# A nanobody against kinase-associated lipoprotein B

A phenylalanine on a loop marks our site on kinase-associated lipoprotein B from Brevibacillus, alongside helices bearing aromatic and acidic side chains.

The target sequence: MSERSLQLGDIVTVRHRTGEYISEIIELTPSKALVKTLAVLTHPTQGDLHNLYETNVPLFHQRKAMAFLEKVYVPTAVLQPYSGEGVPSYPDSLQQALQKLEEQLRERGDEYANLALHQLTQLREEYFS

The starting nanobody: QLQLVESGGGLVQAGGSMRLSCAASGTDNLEFVGWHRQAPGKQRELVARIAGSSTKYDDSVKGRFTISRDNTKNTVYLQMNSLKVEDTAVYYCAAADPESVIFKESAFKYWGQGTQVTVSS

Co-folded model of the target and the binder:
């Protein structure tokens, strides 16, 4: 079997600002690609991007997932072919990603986890009723 | 530009069944849709909504109505069974912006023209 190069319209996984997404390539050059978000695999971590998992920071950021169909430029090198059996619906993927992060935080159980869970409770109410 | 067109309404006897359709154009990615109704002299109310695989129903229609989506036709359906006279209303479908992270009733922004359902006794 031969490996196929990435092309326009291909479905890929992309890590972006601690989140991970299933996305479609809508522009592609050797150095960068414009990708369109189809689903959430990993919800962004909460708190400061430069001080991950720290509570003693000037601002503990609430960080939303990228929206359905939101576009972002990323380096072409970070794209990975998506090999799953299908792309889940965006609302289902968001719910599952949110639940997974909440479970990880409950297992962690420290002061950081408590602050992050508080942010996710607020986000859940913003995303859903 | 997203447009929604309802169809399938009409006159039906109590106890009967009817299926409404909501066809979308201007997008092929319709993840969050609600069916609403407005009876004479009443405010418009959510009847059912679908977000991905998740469905929710108003208590007055639970067990009788089913919301579903056919992605190949970019269409959302409301199957209405065991119809009652009090189900008489204009039925509207609504959708949120295609680019969204919000899947609750306040996000509905685009509305169809409505289709009349009349249930006779």
């Amino acid at each position: 079997m031969s490996e196929r190069s990435l092309q326009l319209g291909d479905i890929v996984t992309v890590r972006h600002r601690t989140g991970e997404y299933i996305s479609e390539i809508i522009e592609l050059t050797p150095s960068k690609a414009l990708v369109k978000t189809l689903a959430v695999l990993t919800h962004p971590t909460q708190g400061d991007l430069h001080n991950l998992y720290e509570t003693n920071v000037p601002l503990f950021h609430q960080r939303k997932a990228m929206a359905f169909l939101e576009k972002v430029y990323v380096p072409t090198a970070v794209l990975q072919p998506y090999s799953g059996e299908g792309v889940p619906s965006y609302p289902d993927s968001l719910q599952q990603a949110l639940q997974k992060l909440e479970e990880q935080l409950r297992e962690r159980g420290d002061e950081y986890a408590n602050l992050a869970l508080h942010q996710l409770t607020q986000l859940r109410e913003e995303y859903f009723s | 530009q997203l447009q929604l067109v309802e169809s399938g309404g009409g006159l039906v006897q109590a106890g009967g069944s009817m299926r409404l359709s909501c066809a979308a154009s201007g997008t092929d990615n319709l993840e969050f849709v609600g069916w609403h109704r407005q009876a004479p002299g009443k405010q418009r109310e959510l009847v059912a909504r679908i977000a991905g695989s998740s469905t929710k129903y108003d208590d007055s229609v639970k067990g009788r109505f089913t919301i579903s989506r056919d992605n190949t036709k970019n269409t959302v359906y409301l199957q209405m069974n065991s119809l009652k006279v009090e189900d008489t209303a204009v039925y509207y479908c609504a959708a949120a912006d295609p680019e969204s992270v919000i899947f609750k009733e306040s996000a509905f922004k685009y509305w169809g023209q409505g289709t009349q359902v009349t249930v006779s006794s």

Every structure and binding effect described here is a computational prediction, with nothing measured. Numbering runs sequentially along each chain, without an antibody scheme, and all mutations are in the binder.

Initially, the binder's CDR1 loop rests against that phenylalanine, target Phe68, and CDR2 meets target Pro91 and Asp92. CDR3 reaches from the target's Ala67–Leu69 stretch to its Tyr90, Leu94, Tyr127 and Phe128.

1. What happens with histidine in place of Ser53 in CDR2 and leucine in place of Val101 in CDR3? Predicted binding is greatly reduced, and no reliable bound arrangement emerges. Ser53 hydrogen-bonds to target Asp92, while Val101 nestles against target Ala67 and Tyr127. Either larger replacement might crowd its neighbors.

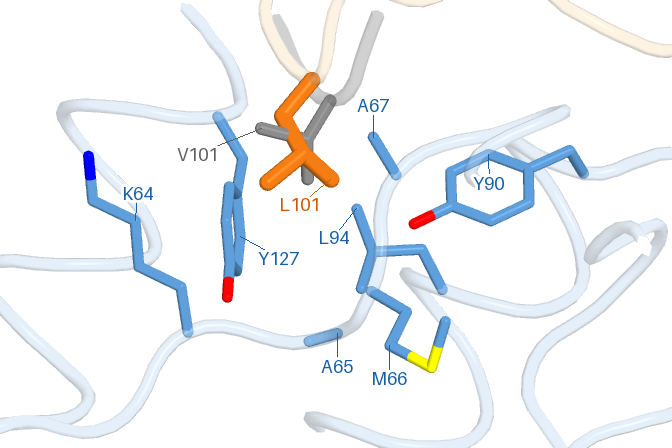
Leucine in place of Val101 near target Ala67, Tyr90 and Tyr127, with the old side chain gray, the new orange and target residues blue. Here and below, any dashes link polar atoms that lie close in one sampled model; the discussion ignores those that don't recur across predictions.

2. What about tyrosine in place of both Asn29 in CDR1 and Ile102 in CDR3? The modelled interface improves, making this the best design so far. Tyr29 keeps the contact with target Phe68 and adds Leu69. Where isoleucine only grazes the target, Tyr102 lies against its Glu126 and hydrogen-bonds to its Lys64. Binder Lys104 also shifts its hydrogen bond from the backbone of target Glu125 to that of Glu126. Either tyrosine's longer reach could be responsible.

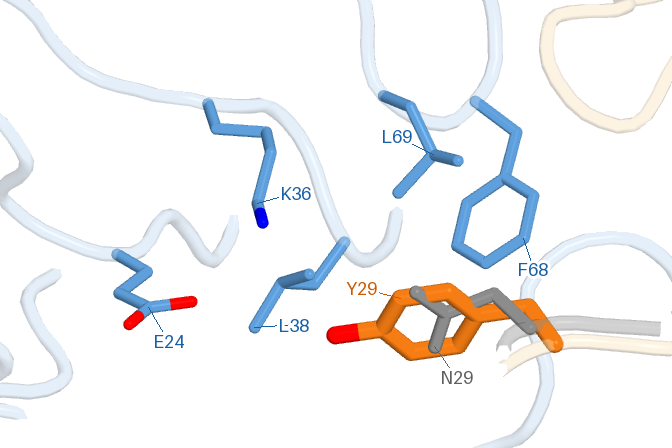
Tyrosine in place of Asn29, with target Phe68 and Leu69.

3. How does CDR3 take threonine in place of Glu99 and methionine in place of Val101? This variant is a poorer predicted binder. Thr99 still meets target Leu69, and Met101 gains target Lys64 and Ala65 while losing Tyr90. Binder Ser100 loses its backbone hydrogen bond to target Phe68, and binder Phe103 leaves target Leu94, suggesting a displaced loop.

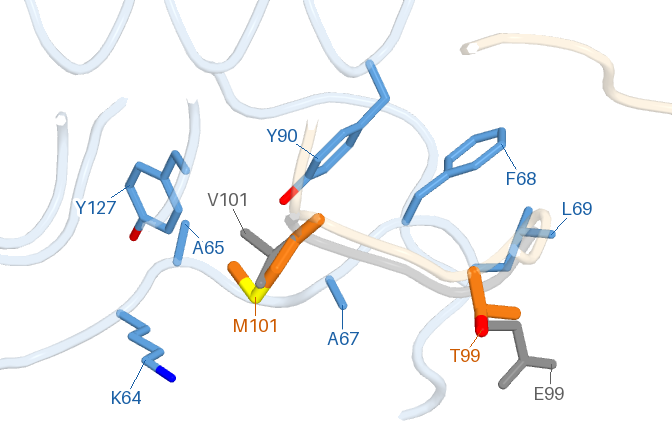
Methionine in place of Val101 and threonine in place of Glu99, with target Ala67, Leu69 and Tyr127.

4. What follows from valine in place of Tyr29 and threonine in place of Ser100? Predicted binding is improved, and both mutations carry forward. Val29 gives up steady contact with target Phe68 and Leu69, while Thr100 keeps serine's backbone bond to target Phe68. The contacts do not explain the gain, though these branched side chains might steady their loops.

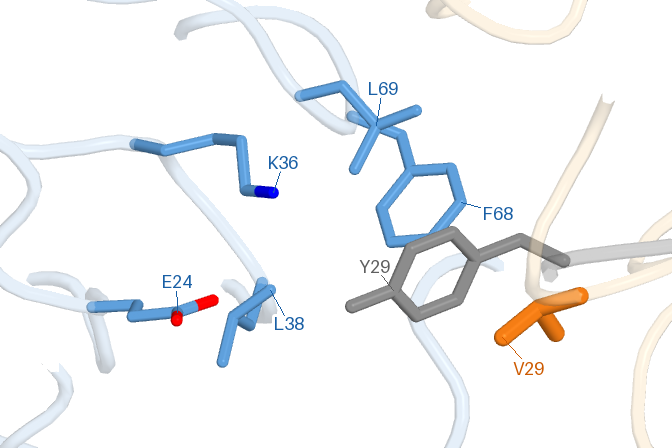
Valine in place of Tyr29, with target Phe68 and Leu69.

5. Does aspartate in place of Glu99 matter? It is predicted to diminish binding. Glutamate leans on Leu69 and Glu70 in a target strand, whereas aspartate only brushes target Phe68 and Leu69. The charge is the same, so the shorter reach is the likely cause.

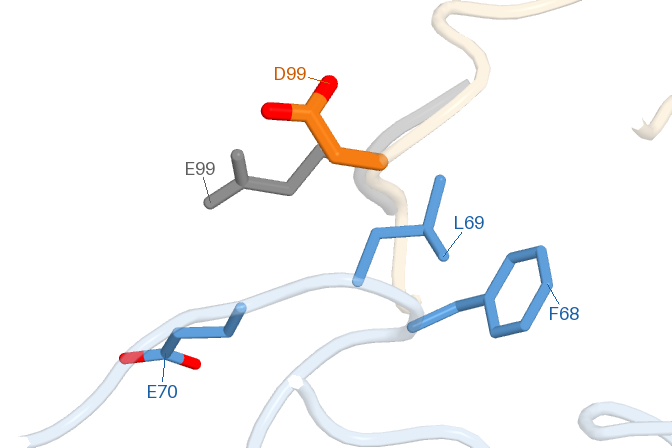
Aspartate in place of Glu99, with target Phe68, Leu69 and Glu70.

6. What of aspartate in place of Pro98 and arginine in place of Tyr102, both in CDR3? The modelled interface deteriorates sharply. Position 98 hardly meets the target either way. Arg102 stays against target Glu126 but lacks the hydrogen bond to target Lys64, whose positive charge may repel it. Binder Lys104 also loses its hold on that glutamate. Removing proline could additionally loosen the loop.

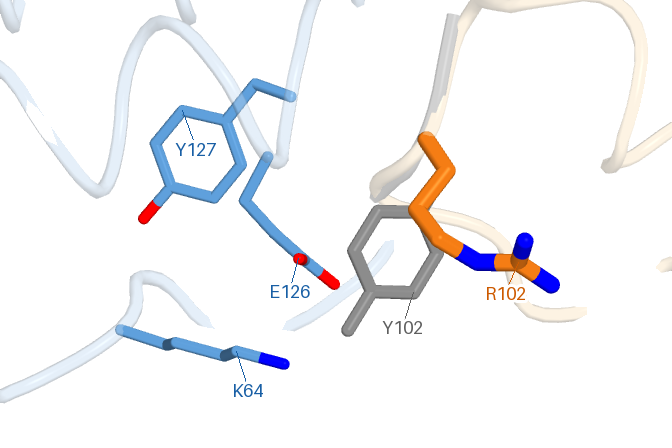
Arginine in place of Tyr102, with target Lys64, Glu126 and Tyr127.

7. Where do we land with valine in place of Gly52 in CDR2 and tyrosine in place of Phe103 in CDR3? We get a far poorer predicted binder, with no dependable placement on the target. Gly52 skims target Ser89, Pro91 and Asp92, and Phe103 sits among target Tyr90, Pro91, Leu94 and Phe128. Valine may lack room, or the new hydroxyl may be ill suited to nonpolar surroundings.

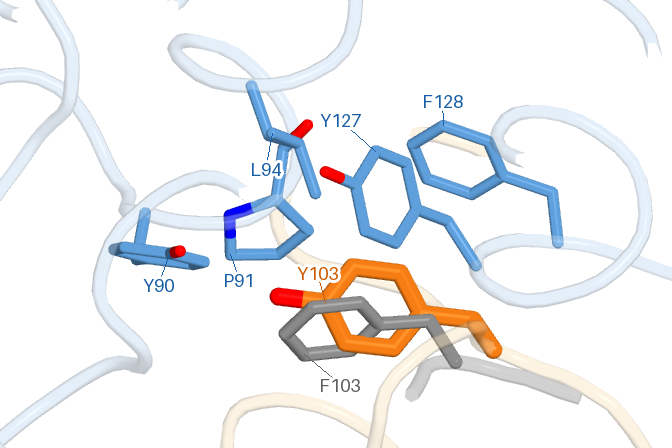
Tyrosine in place of Phe103, laid onto the earlier design's pose, with target Tyr90, Leu94 and Phe128.

8. How does lysine in place of Val101 fare? Predicted binding is reduced. Lysine retains target Ala67, Tyr90 and Tyr127, adding contact with target Lys64 and a hydrogen bond to the backbone of target Ala65. However, binder Glu31 loses target Ser89, and binder Lys104 loses target Phe128. Fitting a long, charged chain here probably costs more than the new contacts return.

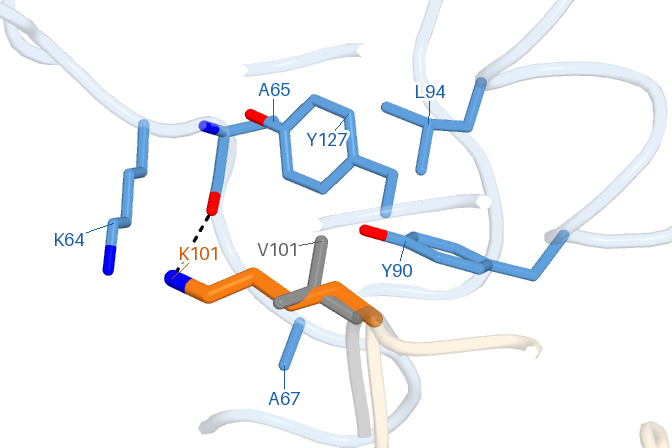
Lysine in place of Val101, with target Lys64, Ala65, Ala67 and Tyr127.

9. What would you expect from tryptophan in place of Pro98? It is predicted to diminish binding severely, leaving no convincing complex. Proline only grazes target Phe68 and Leu69, so altered loop shape or sheer bulk is a likelier cause than lost contact.

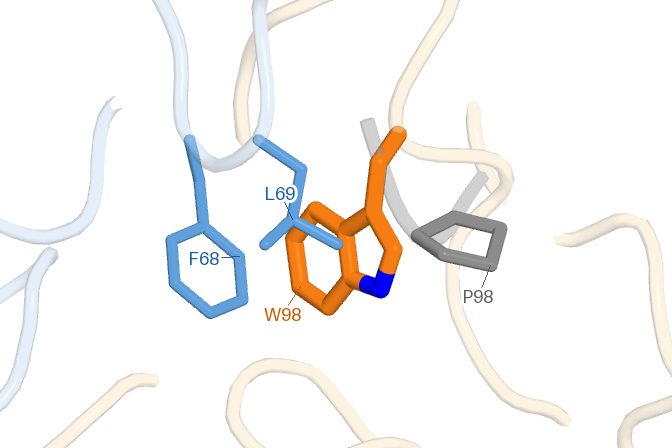
Tryptophan in place of Pro98, with target Phe68 and Leu69.

10. And proline in place of Ala96, near the start of CDR3? It is predicted to boost binding and joins the best design so far. Neither residue keeps contact with the target, so the effect is presumably indirect. Proline restricts the backbone and may favor the loop's bound shape.

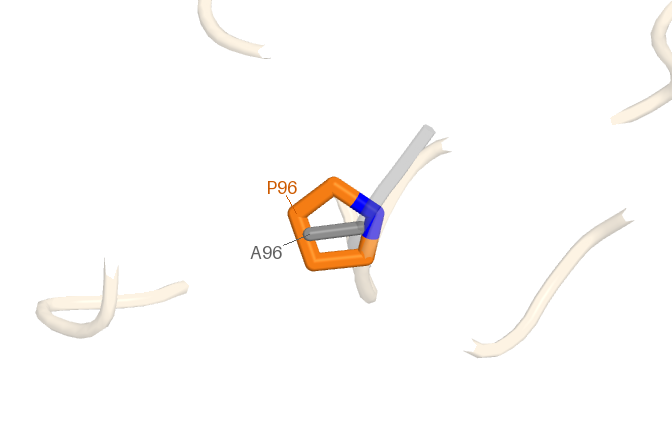
Proline in place of Ala96, with no target residue close enough to draw.

11. What comes of alanine in place of Tyr102 and valine in place of Lys104? Predicted binding is greatly reduced. Ala102 cannot bond to target Lys64 and scarcely reaches Glu126. Val104 still touches target Phe128 and Ser129 but loses the hydrogen bond to the backbone of target Glu126. Losing these polar links together plausibly explains the fall.

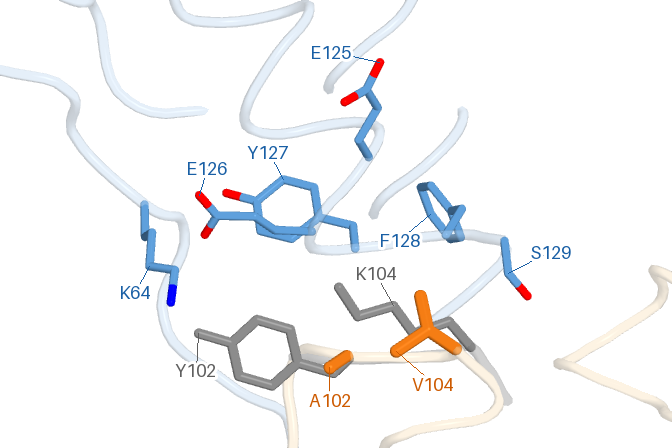
Valine in place of Lys104 and alanine in place of Tyr102, with target Lys64, Glu126 and Phe128.

12. How about arginine in place of Glu99 and proline in place of Val101? The modelled interface deteriorates badly, and the binder finds no clear position. Glu99 lies near the like charge of target Glu70, so reversing it looks attractive. Yet arginine may fit poorly, or proline may distort the stretch facing target Ala67, Tyr90 and Tyr127. This variant cannot separate the two.

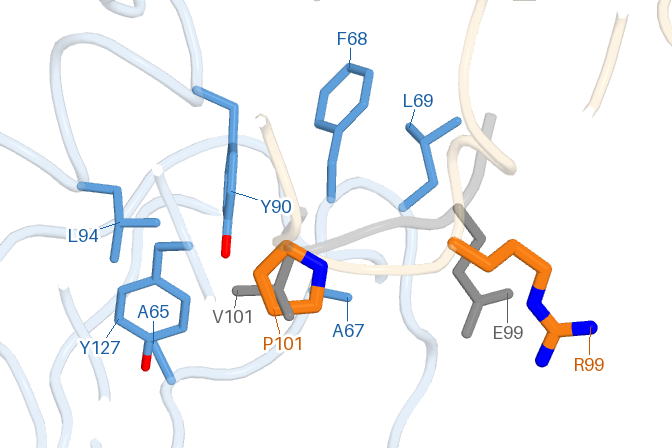
Proline in place of Val101 and arginine in place of Glu99, with target Ala67, Leu69 and Tyr127.

13. What if arginine in place of Glu99 comes with alanine in place of Pro96? The result is a poorer predicted binder. Arg99 touches target Leu69 and Glu70 as glutamate does, without forming a salt bridge, and binder Asp28 gains contact with that leucine. Position 96 remains away from the target. Undoing the helpful proline could account for the loss, so arginine's own effect is uncertain.

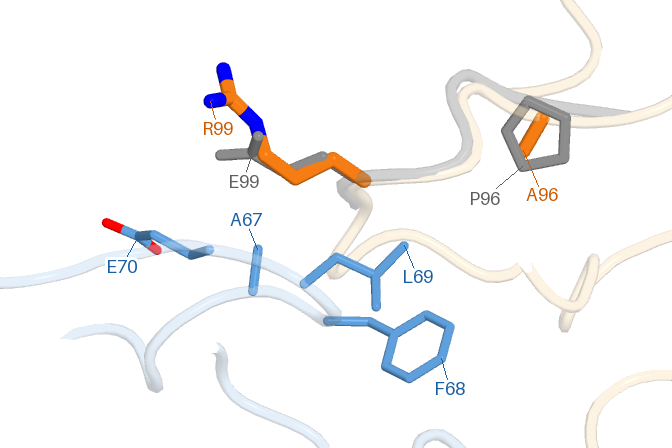
Arginine in place of Glu99 and alanine in place of Pro96, with target Leu69 and Glu70.

14. What do aspartate in place of Glu31 in CDR1 and arginine in place of Ser53 do? They are predicted to diminish binding greatly. Arg53 forms a salt bridge with target Asp92 and preserves the backbone hydrogen bond to it. Asp31, however, keeps only target Pro91, losing Phe68, Ser89 and the hydrogen bond to Tyr90's backbone. The shorter acid may outweigh the salt bridge, or arginine may carry its own cost.

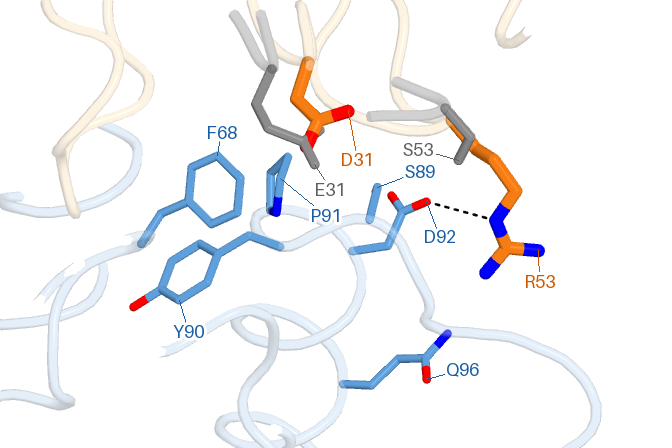
Aspartate in place of Glu31 and arginine in place of Ser53, with target Phe68, Tyr90, Pro91 and Asp92.

15. What changes with leucine in place of Phe103? The modelled interface deteriorates markedly. Leucine keeps target Tyr90, Pro91 and Phe128, plus the backbone bond to Tyr127, but misses Leu94. Binder Val101 also loses target Tyr90. Being hydrophobic seems insufficient without the ring's size and shape.

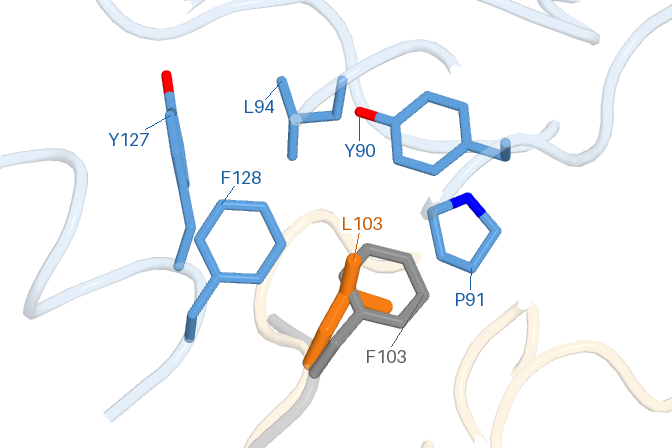
Leucine in place of Phe103, with target Tyr90, Pro91, Leu94 and Phe128.

16. What does proline in place of Val101 do alone? Predicted binding is reduced. Target Ala67, Tyr90 and Tyr127 all remain in contact, and binder Tyr102 gains target Tyr127. The contacts offer no explanation, though backbone strain is possible.

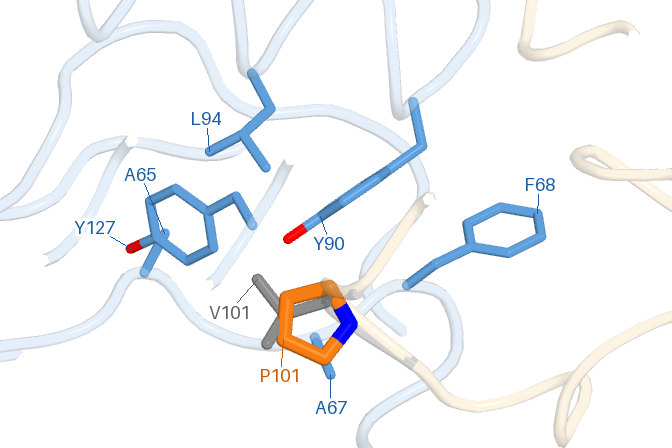
Proline in place of Val101, with target Ala67, Tyr90 and Tyr127.

17. How does the site receive lysine in place of Phe103? This is a much poorer predicted binder, with no trustworthy bound structure. A flexible, charged chain is probably a bad substitute for a ring among target Tyr90, Pro91, Leu94 and Phe128.

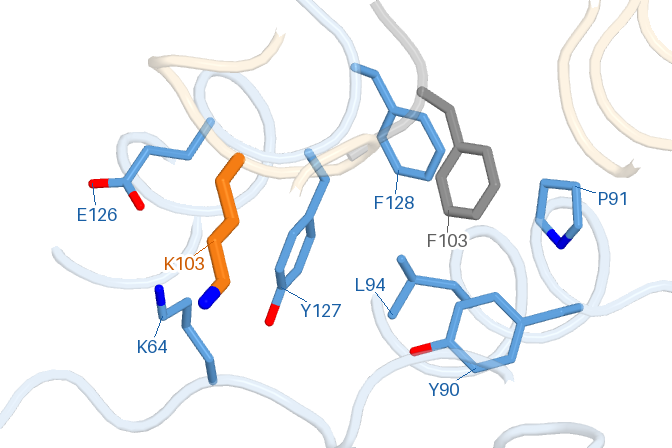
Lysine in place of Phe103, laid onto the earlier design's pose, with target Tyr90, Leu94 and Phe128.

The best design overall is variant 10, carrying Val29, Pro96, Thr100 and Tyr102. It is a far better predicted binder than the start, with a confidently modelled interface in which Val29 does touch target Phe68.

Its sequence: QLQLVESGGGLVQAGGSMRLSCAASGTDVLEFVGWHRQAPGKQRELVARIAGSSTKYDDSVKGRFTISRDNTKNTVYLQMNSLKVEDTAVYYCAAPDPETVYFKESAFKYWGQGTQVTVSS

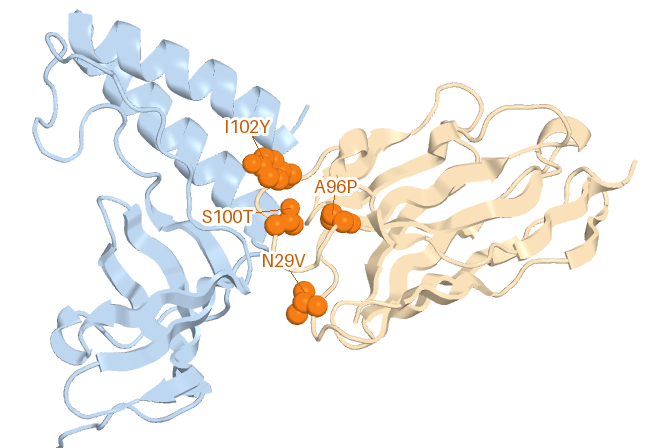
The final complex, target pale blue and binder pale orange, with side chains that differ from the start as orange spheres.

So what does this target want? The predictions favor phenylalanine at binder position 103, among target Tyr90, Pro91, Leu94 and Phe128, and a compact valine at 101. Around this nonpolar center they favor hydrogen bonds from binder to target: Glu31 to Tyr90's backbone, Ser53 to Asp92, Thr100's backbone to Phe68's, Tyr102 to Lys64, and Lys104 to Glu126's backbone. These polar positions change only in paired mutations, so their individual worth is less certain.

The predictions also favor glutamate's reach at binder position 99 and proline at 96 and 98, perhaps for loop shape. They argue against shortening Glu99, adding bulk at 98, putting a long chain or proline at 101, and giving up the ring at 103.